# Shaping a helical minibinder against a Mesobacillus DUF402 protein

The target was a DUF402 domain-containing protein from Mesobacillus, possibly just one domain of it. The site spanned a helix bearing aromatic side chains and a neighboring glutamate-rich strand and loop. All structures and binding effects described here came from computation, not experiment.

Target sequence: MNDPKLKRKYGDRADWKRVIHKEFTQEFFEEEGFHGYVTLIKVHKVTEPLYFHYGNKEICIVNDGYTWMQHFPAGSQHSLTTMFNAGGEVVQWYIDICLQNGIENGRPYMDDLFLDVIILPGGEVLYKDYDELLAAFSSGIINENLYKTAIIEAKKIKRLAEANEFKLLQIARIHKEYFDWKMQGNGNEED

The starting binder, 63 residues in three helices: ETESERRTRNLAALAEFLLRKLMNNDGDPDSRRIIARLLRFFRRRSGSADFARLLRRAARDAR

In silico complex, binder last:
């Protein structure tokens, strides 16, 4: 089977030049509604803030004190990045459409299929990089099946998000609180 | 520590956290419903003795 030439992106973000100091952890979860790895990066210091722009608005998505948490659901064709500001509030949910989620040499990853779905706290749901998907199909990087797969998955996620039925978003908030609790020294067993 | 042992330890930690949230009545009703569903899943996999031990530990530190 010929594999397409897709960019593999890792949850540890080892080459993230904007982030000068960070803390990283990852865990595997097996639970109802989610099966896979989760990565969490606490951003302590950046070279400069990063903003997401849409229309005449902008949202700061990474700065000092921010946290990026990524869910890699096994068997799914999307990966979720939840972006928290320094106060612990979600500023953006960023869904990469992907060929697969996996792990390579202990590193969670997803193989990027170009198209993204962005969910904003106010309820707006946006597609991103639709032109990159079209270009990849037109140039033969991906075939028609993968092109259709990306669009079908993105539309499914958008429909679920608009109906408040994308349960991974709520699971993600629970996992963030769990990581906060654990990082305070809790859950280290001893009875 | 093997990967299997790490996963088991981390699942137990998650279960303890979820029990504490329910005992403290934390979160909105939808979040509590999801937590309850997750805990039923853990209970089915862990057996009653292990789950009872987690319950006692969570109750000991609850306010």
């Amino acid at each position: 089977m010929n594999d397409p030439k897709l960019k593999r992106k890792y949850g540890d973000r080892a080459d993230w030049k904007r982030v000068i100091h960070k803390e990283f952890t990852q865990e595997f979860f097996e639970e109802e509604g989610f099966h896979g790895y989760v990565t969490l990066i606490k951003v302590h210091k950046v070279t400069e803030p990063l903003y997401f722009h849409y229309g005449n608005k902008e949202i700061c998505i990474v700065n000092d004190g921010y946290t990026w948490m990524q869910h890699f659901p096994a068997g799914s064709q999307h990966s979720l990045t939840t972006m928290f500001n320094a106060g612990g509030e979600v500023v953006q949910w960023y869904i990469d459409i992907c060929l697969q989620n996996g792990i390579e040499n202990g590193r969670p990853y997803m193989d990027d299929l170009f198209l993204d779905v962005i969910i904003l706290p106010g309820g707006e749901v946006l597609y991103k990089d639709y032109d990159e998907l079209l270009a990849a199909f037109s140039s033969g990087i991906i075939n028609e099946n993968l092109y259709k797969t990306a669009i079908i998955e993105a539309k499914k996620i958008k429909r679920l998000a608009e109906a408040n039925e994308f349960k991974l978003l709520q699971i993600a908030r629970i996992h963030k609180e769990y990581f906060d609790w654990k990082m305070q020294g809790n859950g280290n067993e001893e009875d | 520590e093997t990967e299997s042992e790490r996963r088991t330890r981390n699942l137990a930690a998650l279960a303890e956290f979820l029990l504490r949230k329910l005992m403290n009545n934390d979160g909105d009703p939808d979040s509590r419903r999801i937590i309850a569903r997750l805990l039923r899943f853990f209970r089915r996999r862990s057996g009653s003795a292990d789950f009872a031990r987690l319950l006692r530990r969570a109750a000991r530190d609850a306010r």

Each round tested one substitution in the working design, the best binder up to that point.

## A binder loop and the contacts along the site

Round 1 made D26E in a binder loop, where Asp26 had no steady contact with the target. For this variant, predicted binding persisted essentially unchanged. Glu26 found no partner either, and although binder Arg57 lost touch with target Glu189, that seemed to matter little.

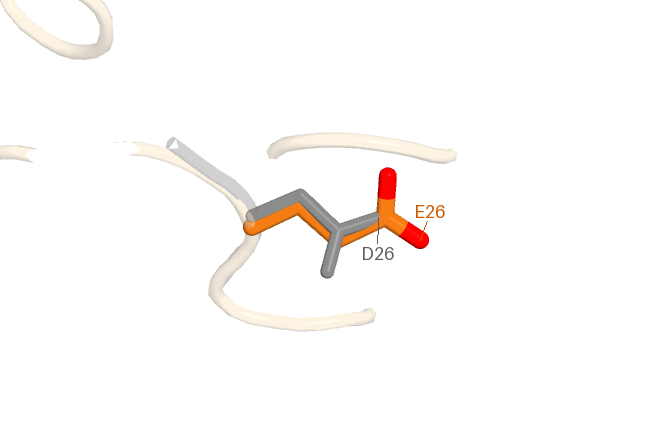
D26E, with no target residue close enough to draw; close-ups show the old side chain in gray, the new in orange and target residues in blue. Only one of the repeated predictions is pictured each time, with dashes for its possible hydrogen bonds; the text follows the consensus of the predictions, so the two can differ.

Round 2 tried F17S in the binder's first helix, where Phe17 lay against target Glu177, Tyr178 and Trp181. With serine there, predicted affinity fell steeply, and the binder could no longer be placed with confidence. A small polar side chain probably left this aromatic patch uncovered.

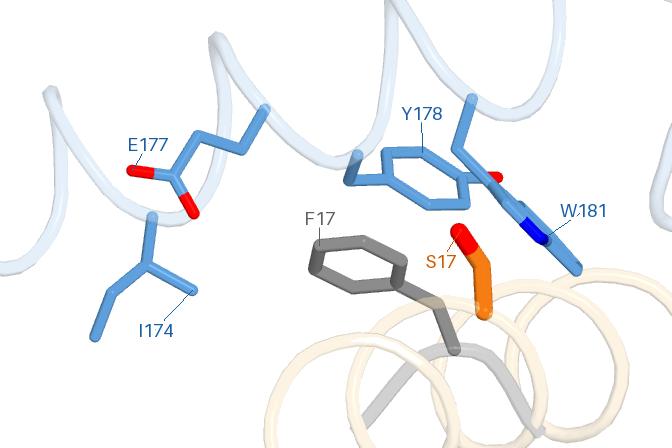
F17S, overlaid on the earlier design's pose, with target Ile174, Glu177, Tyr178 and Trp181.

Round 3 made L38R in the second helix, where Leu38 rested on target Glu31 and Glu32. Introducing arginine decreased the computed affinity. It formed a salt bridge with Glu31 and a hydrogen bond to the Glu32 backbone, but binder Ile34 and Ile35 both lost contact with target Ile174. The polar gains apparently did not repay the lost hydrophobic packing.

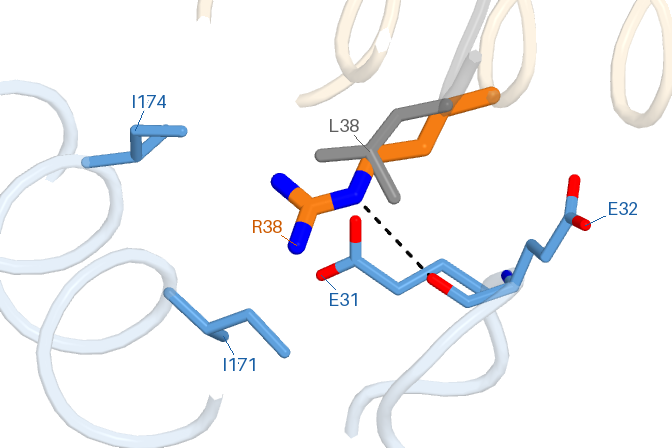
L38R with target Glu31, Glu32, Ile171 and Ile174.

In round 4, K21M replaced the binder lysine that formed a salt bridge with target Glu177. The prediction flagged a large affinity loss, and no reliable binding pose emerged. Methionine is similarly long but uncharged, which suggested that the charge mattered.

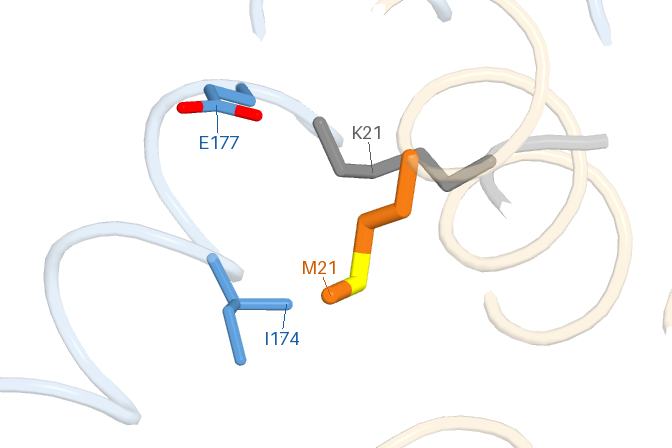
K21M, overlaid on the earlier design's pose, with target Ile174 and Glu177.

Round 5 tested F41M, at a binder phenylalanine lying across target Glu30, Glu31 and Glu32. For this variant, modelled binding stayed about the same. Met41 still touched Glu31 and Glu32, while binder Asn10 lost its backbone hydrogen bond with target Tyr178. A ring seemed optional at position 41.

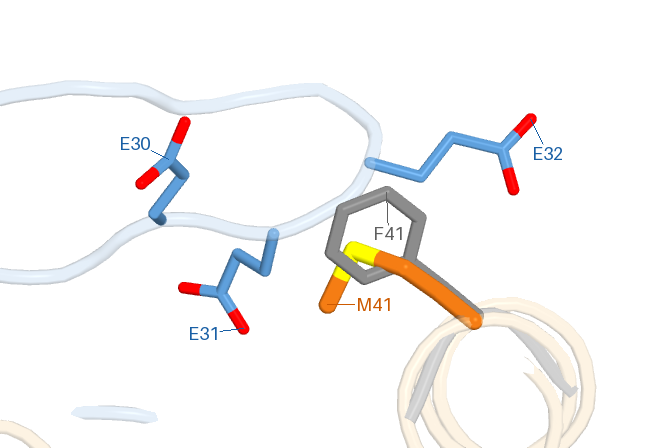
F41M with target Glu30, Glu31 and Glu32.

## Facing the target's helix

Round 6 made N10G. Binder Asn10 sat against target Glu27, with a hydrogen bond to Lys182 and a backbone one with Tyr178. With glycine, predicted affinity slipped. Gly10 only grazed Glu27, Phe29 and Tyr178, though binder Leu11 gained contact with target Phe29. Losing the hydrogen bonds was a likely cause, and glycine also tends to weaken helices.

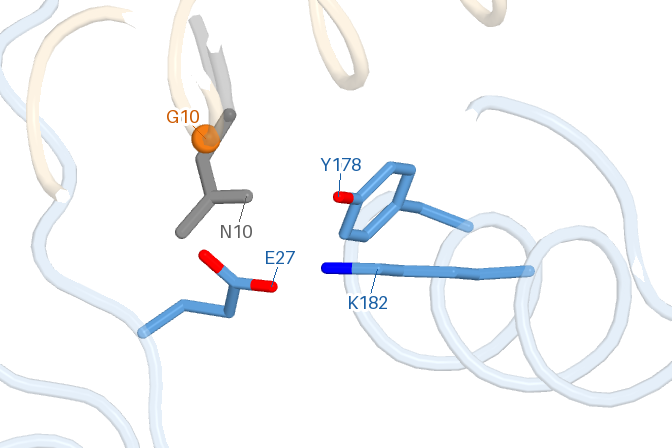
N10G with target Glu27, Tyr178 and Lys182.

Round 7 returned to binder Phe17 and its seat on target Glu177, Tyr178 and Trp181, with F17M. Introducing methionine sharply decreased the predicted affinity and left the binding pose uncertain. A flexible hydrophobic chain was apparently no stand-in for a flat ring.

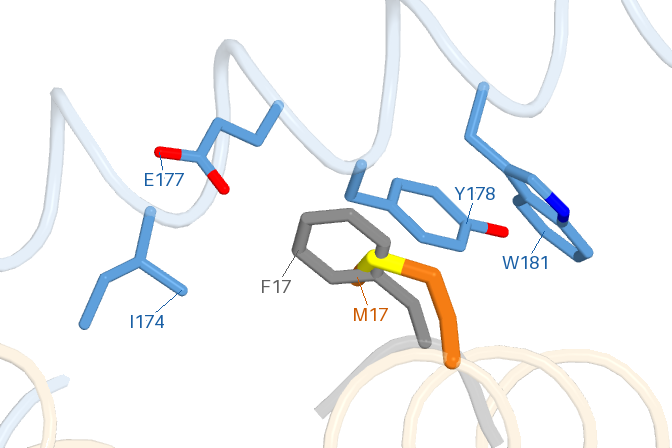
F17M with target Ile174, Glu177, Tyr178 and Trp181.

Round 8 tried K21N, again at the binder's salt bridge to target Glu177. A large affinity loss was predicted, with no dependable placement of the binder. Asparagine is polar but, like methionine, neutral, which again pointed to the positive charge.

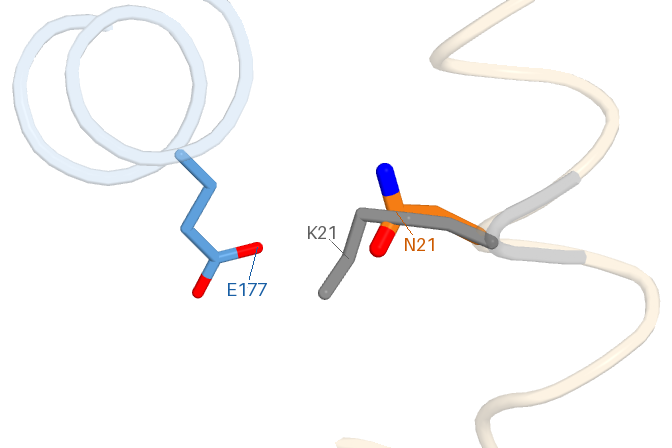
K21N with target Glu177.

Round 9 made I35Y in the second helix, where Ile35 leaned on target Ile174. For this variant, predicted binding improved, and it became the working design. Tyr35 kept the Ile174 contact and added a hydrogen bond to target Glu177. Pairing a nonpolar ring with a polar tip probably suited these neighbors, even though binder Glu16 now sat near the like-charged target Glu189.

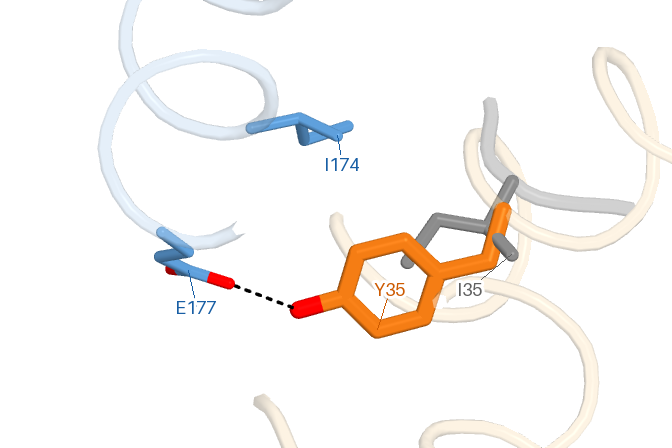
I35Y with target Ile174 and Glu177.

## Around the rim

Round 10 tested F41Y, adding a hydroxyl to the binder ring that covered target Glu30, Glu31 and Glu32. Computed affinity was roughly preserved, so Phe41 stayed. Tyr41 kept those contacts and hydrogen-bonded to Glu30, but such a bond may gain little where water can do the same job.

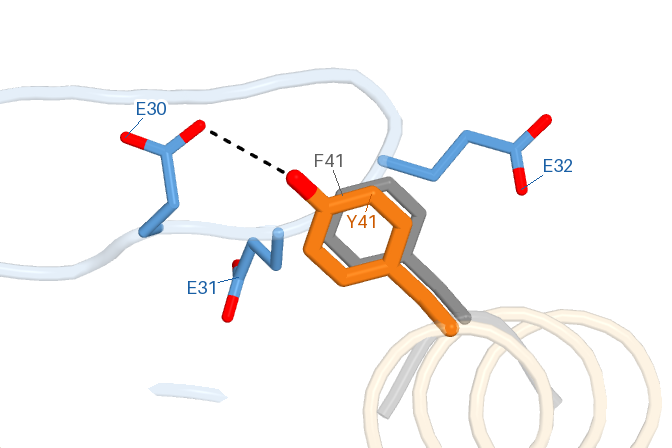
F41Y with target Glu30, Glu31 and Glu32.

Round 11 made R20S, shortening a binder arginine that lay against target Trp181. Introducing serine decreased the modelled affinity. Ser20 hardly reached the ring, and both the Lys21 salt bridge to target Glu177 and the Asn10 backbone bond with target Tyr178 disappeared. Binder Ser31 gained a hydrogen bond to target Arg173, and Glu16 no longer crowded Glu189, but neither made up the difference. Arginine's long side chain may have steadied the helix against Trp181.

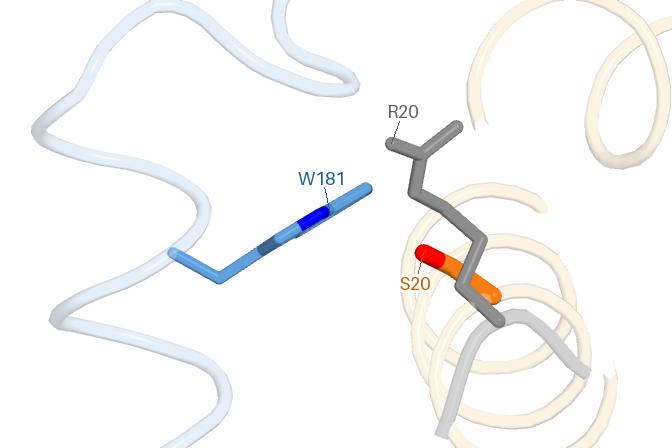
R20S with target Trp181.

In round 12, E3L replaced a glutamate near the binder's N-terminus that hydrogen-bonded to target Tyr37. The prediction flagged an affinity loss. Leu3 made no lasting contact, and the missing hydrogen bond probably outweighed any relief from binder Glu16 again moving clear of target Glu189.

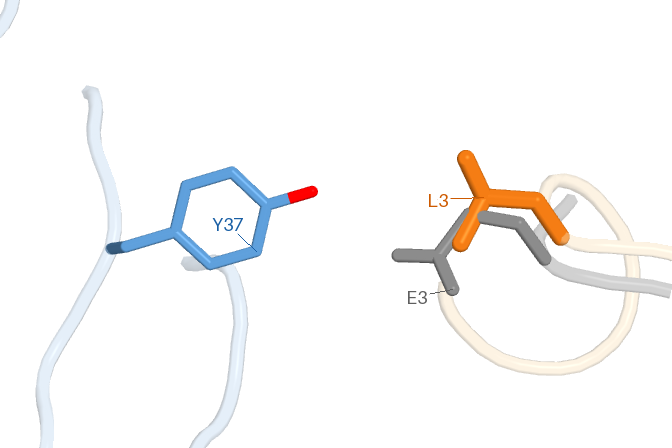
E3L with target Tyr37.

## Between the target's strand and helix

Round 13 made L14F in the first helix, where Leu14 touched target Phe29 and Tyr178. For this variant, predicted binding improved, and Phe14 joined Tyr35 in the working design. The ring kept both contacts and also reached target Glu31, Ile174 and His175, probably filling the space between strand and helix more completely. Binder Arg37 also regained a salt bridge with target Glu32, and the Glu16 clash of charges with Glu189 eased.

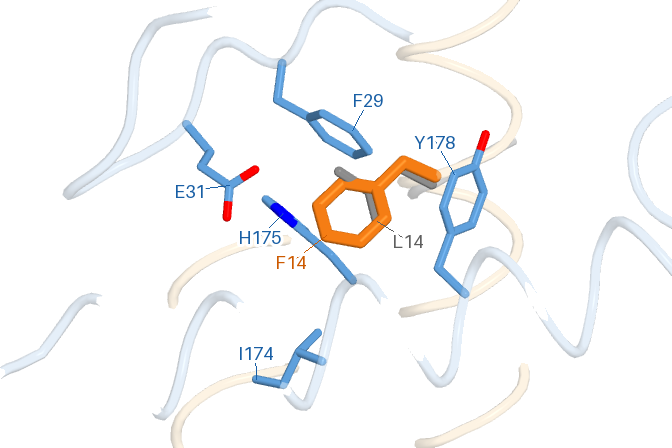
L14F with target Phe29, Glu31, Ile174, His175 and Tyr178.

## The acidic edges and the aromatic patch

Round 14 retried F41Y in this new setting, where binder Phe41 touched target Glu31 and Glu32. Predicted affinity again held about level, and the substitution was left out. Tyr41 made the same contacts, this time without a hydrogen bond, so the hydroxyl seemed to add nothing.

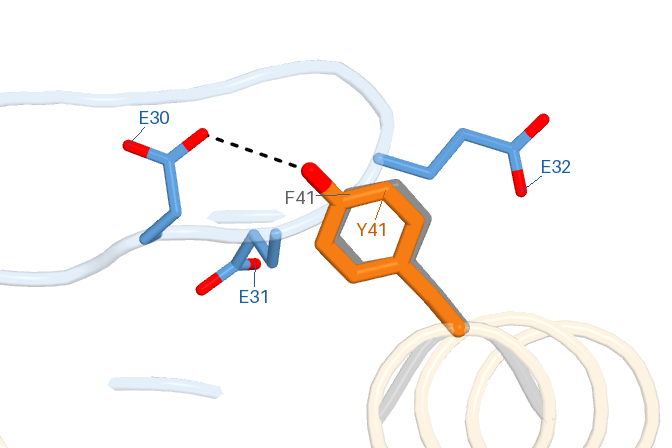
F41Y with target Glu30, Glu31 and Glu32.

Round 15 tested R60A in the third helix. Binder Arg60 had begun with a salt bridge to target Asp191 but by now only brushed Glu190. Introducing alanine left the computed affinity essentially unchanged, and the working design kept its arginine. Ala60 had no steady partner, but there had probably been little to lose.

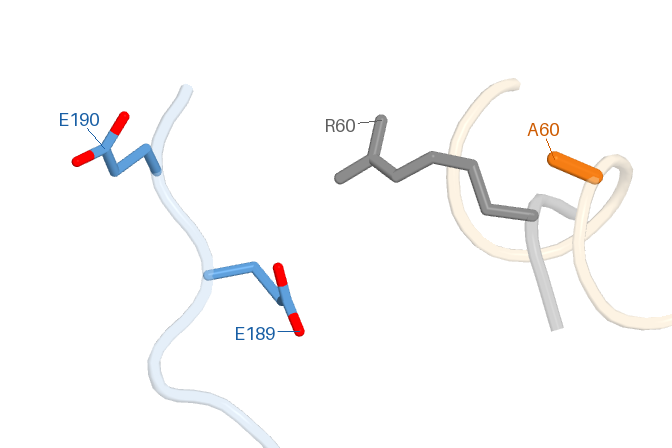
R60A with target Glu189 and Glu190.

Round 16 made L38Y, at the binder leucine resting on target Glu31. The prediction showed little effect on affinity, so Leu38 remained. Tyr38 kept that contact while its neighbors shifted. Binder Ser31 gained a hydrogen bond to target Gln170, and Phe41 traded Glu31 for Glu30, but Phe14 lost Glu31 and Tyr35 lost its bond to Glu177. These changes may have cancelled out.

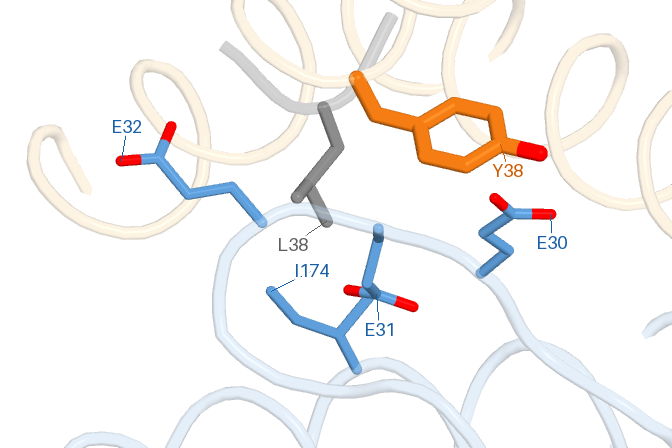
L38Y with target Glu30, Glu31, Glu32 and Ile174.

Round 17 tried F17L, at the binder ring set against target Glu177, Tyr178 and Trp181. For this variant, predicted binding deteriorated badly. Leu17 still touched Tyr178 and Trp181 but not Glu177, and binder Phe14 lost target Glu31. Like serine and methionine, leucine lacks the broad, flat face that this patch appeared to need.

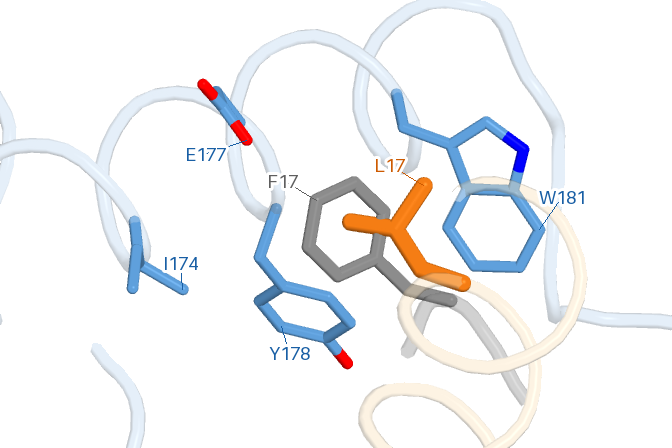
F17L with target Ile174, Glu177, Tyr178 and Trp181.

## What this target wants from a binder

The best design carried I35Y and L14F. It had a confidently modelled interface and was predicted to bind far better than the starting binder.

Final sequence: ETESERRTRNLAAFAEFLLRKLMNNDGDPDSRRIYARLLRFFRRRSGSADFARLLRRAARDAR

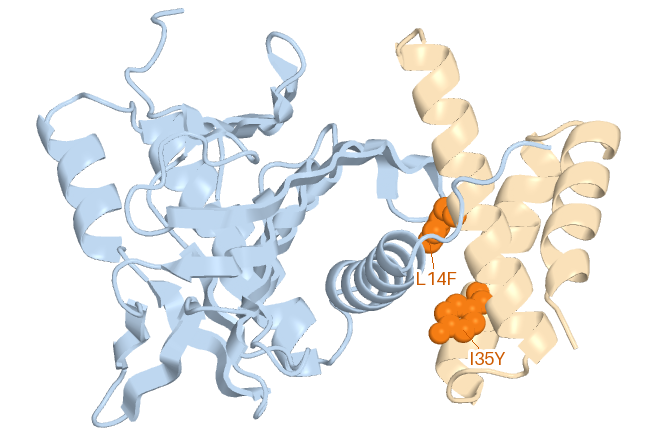
The final complex, with the target in pale blue, the binder in pale orange and the side chains that differ from the start as orange spheres.

The predictions favored aromatic rings at the heart of the binder's interface: Phe17 against target Tyr178 and Trp181, Phe14 between target Phe29 and the helix, and Tyr35 on target Ile174 with its hydroxyl reaching Glu177. They also favored a positive charge at position 21 for Glu177, a long side chain at 20 for Trp181, and hydrogen-bonding residues at 3 and 10 for Tyr37 and Lys182.

The largest predicted losses came from giving up the ring at 17 or the charge at 21. Arginine at 38 was also disfavored, despite the acidic surface it faced, whereas tyrosine there was tolerated. Binder positions 26, 41 and 60 accepted the substitutions tried, without benefit. Overall, the models favored filling the space along the target's helix and keeping Glu177 paired over adding polar contacts at the acidic rim.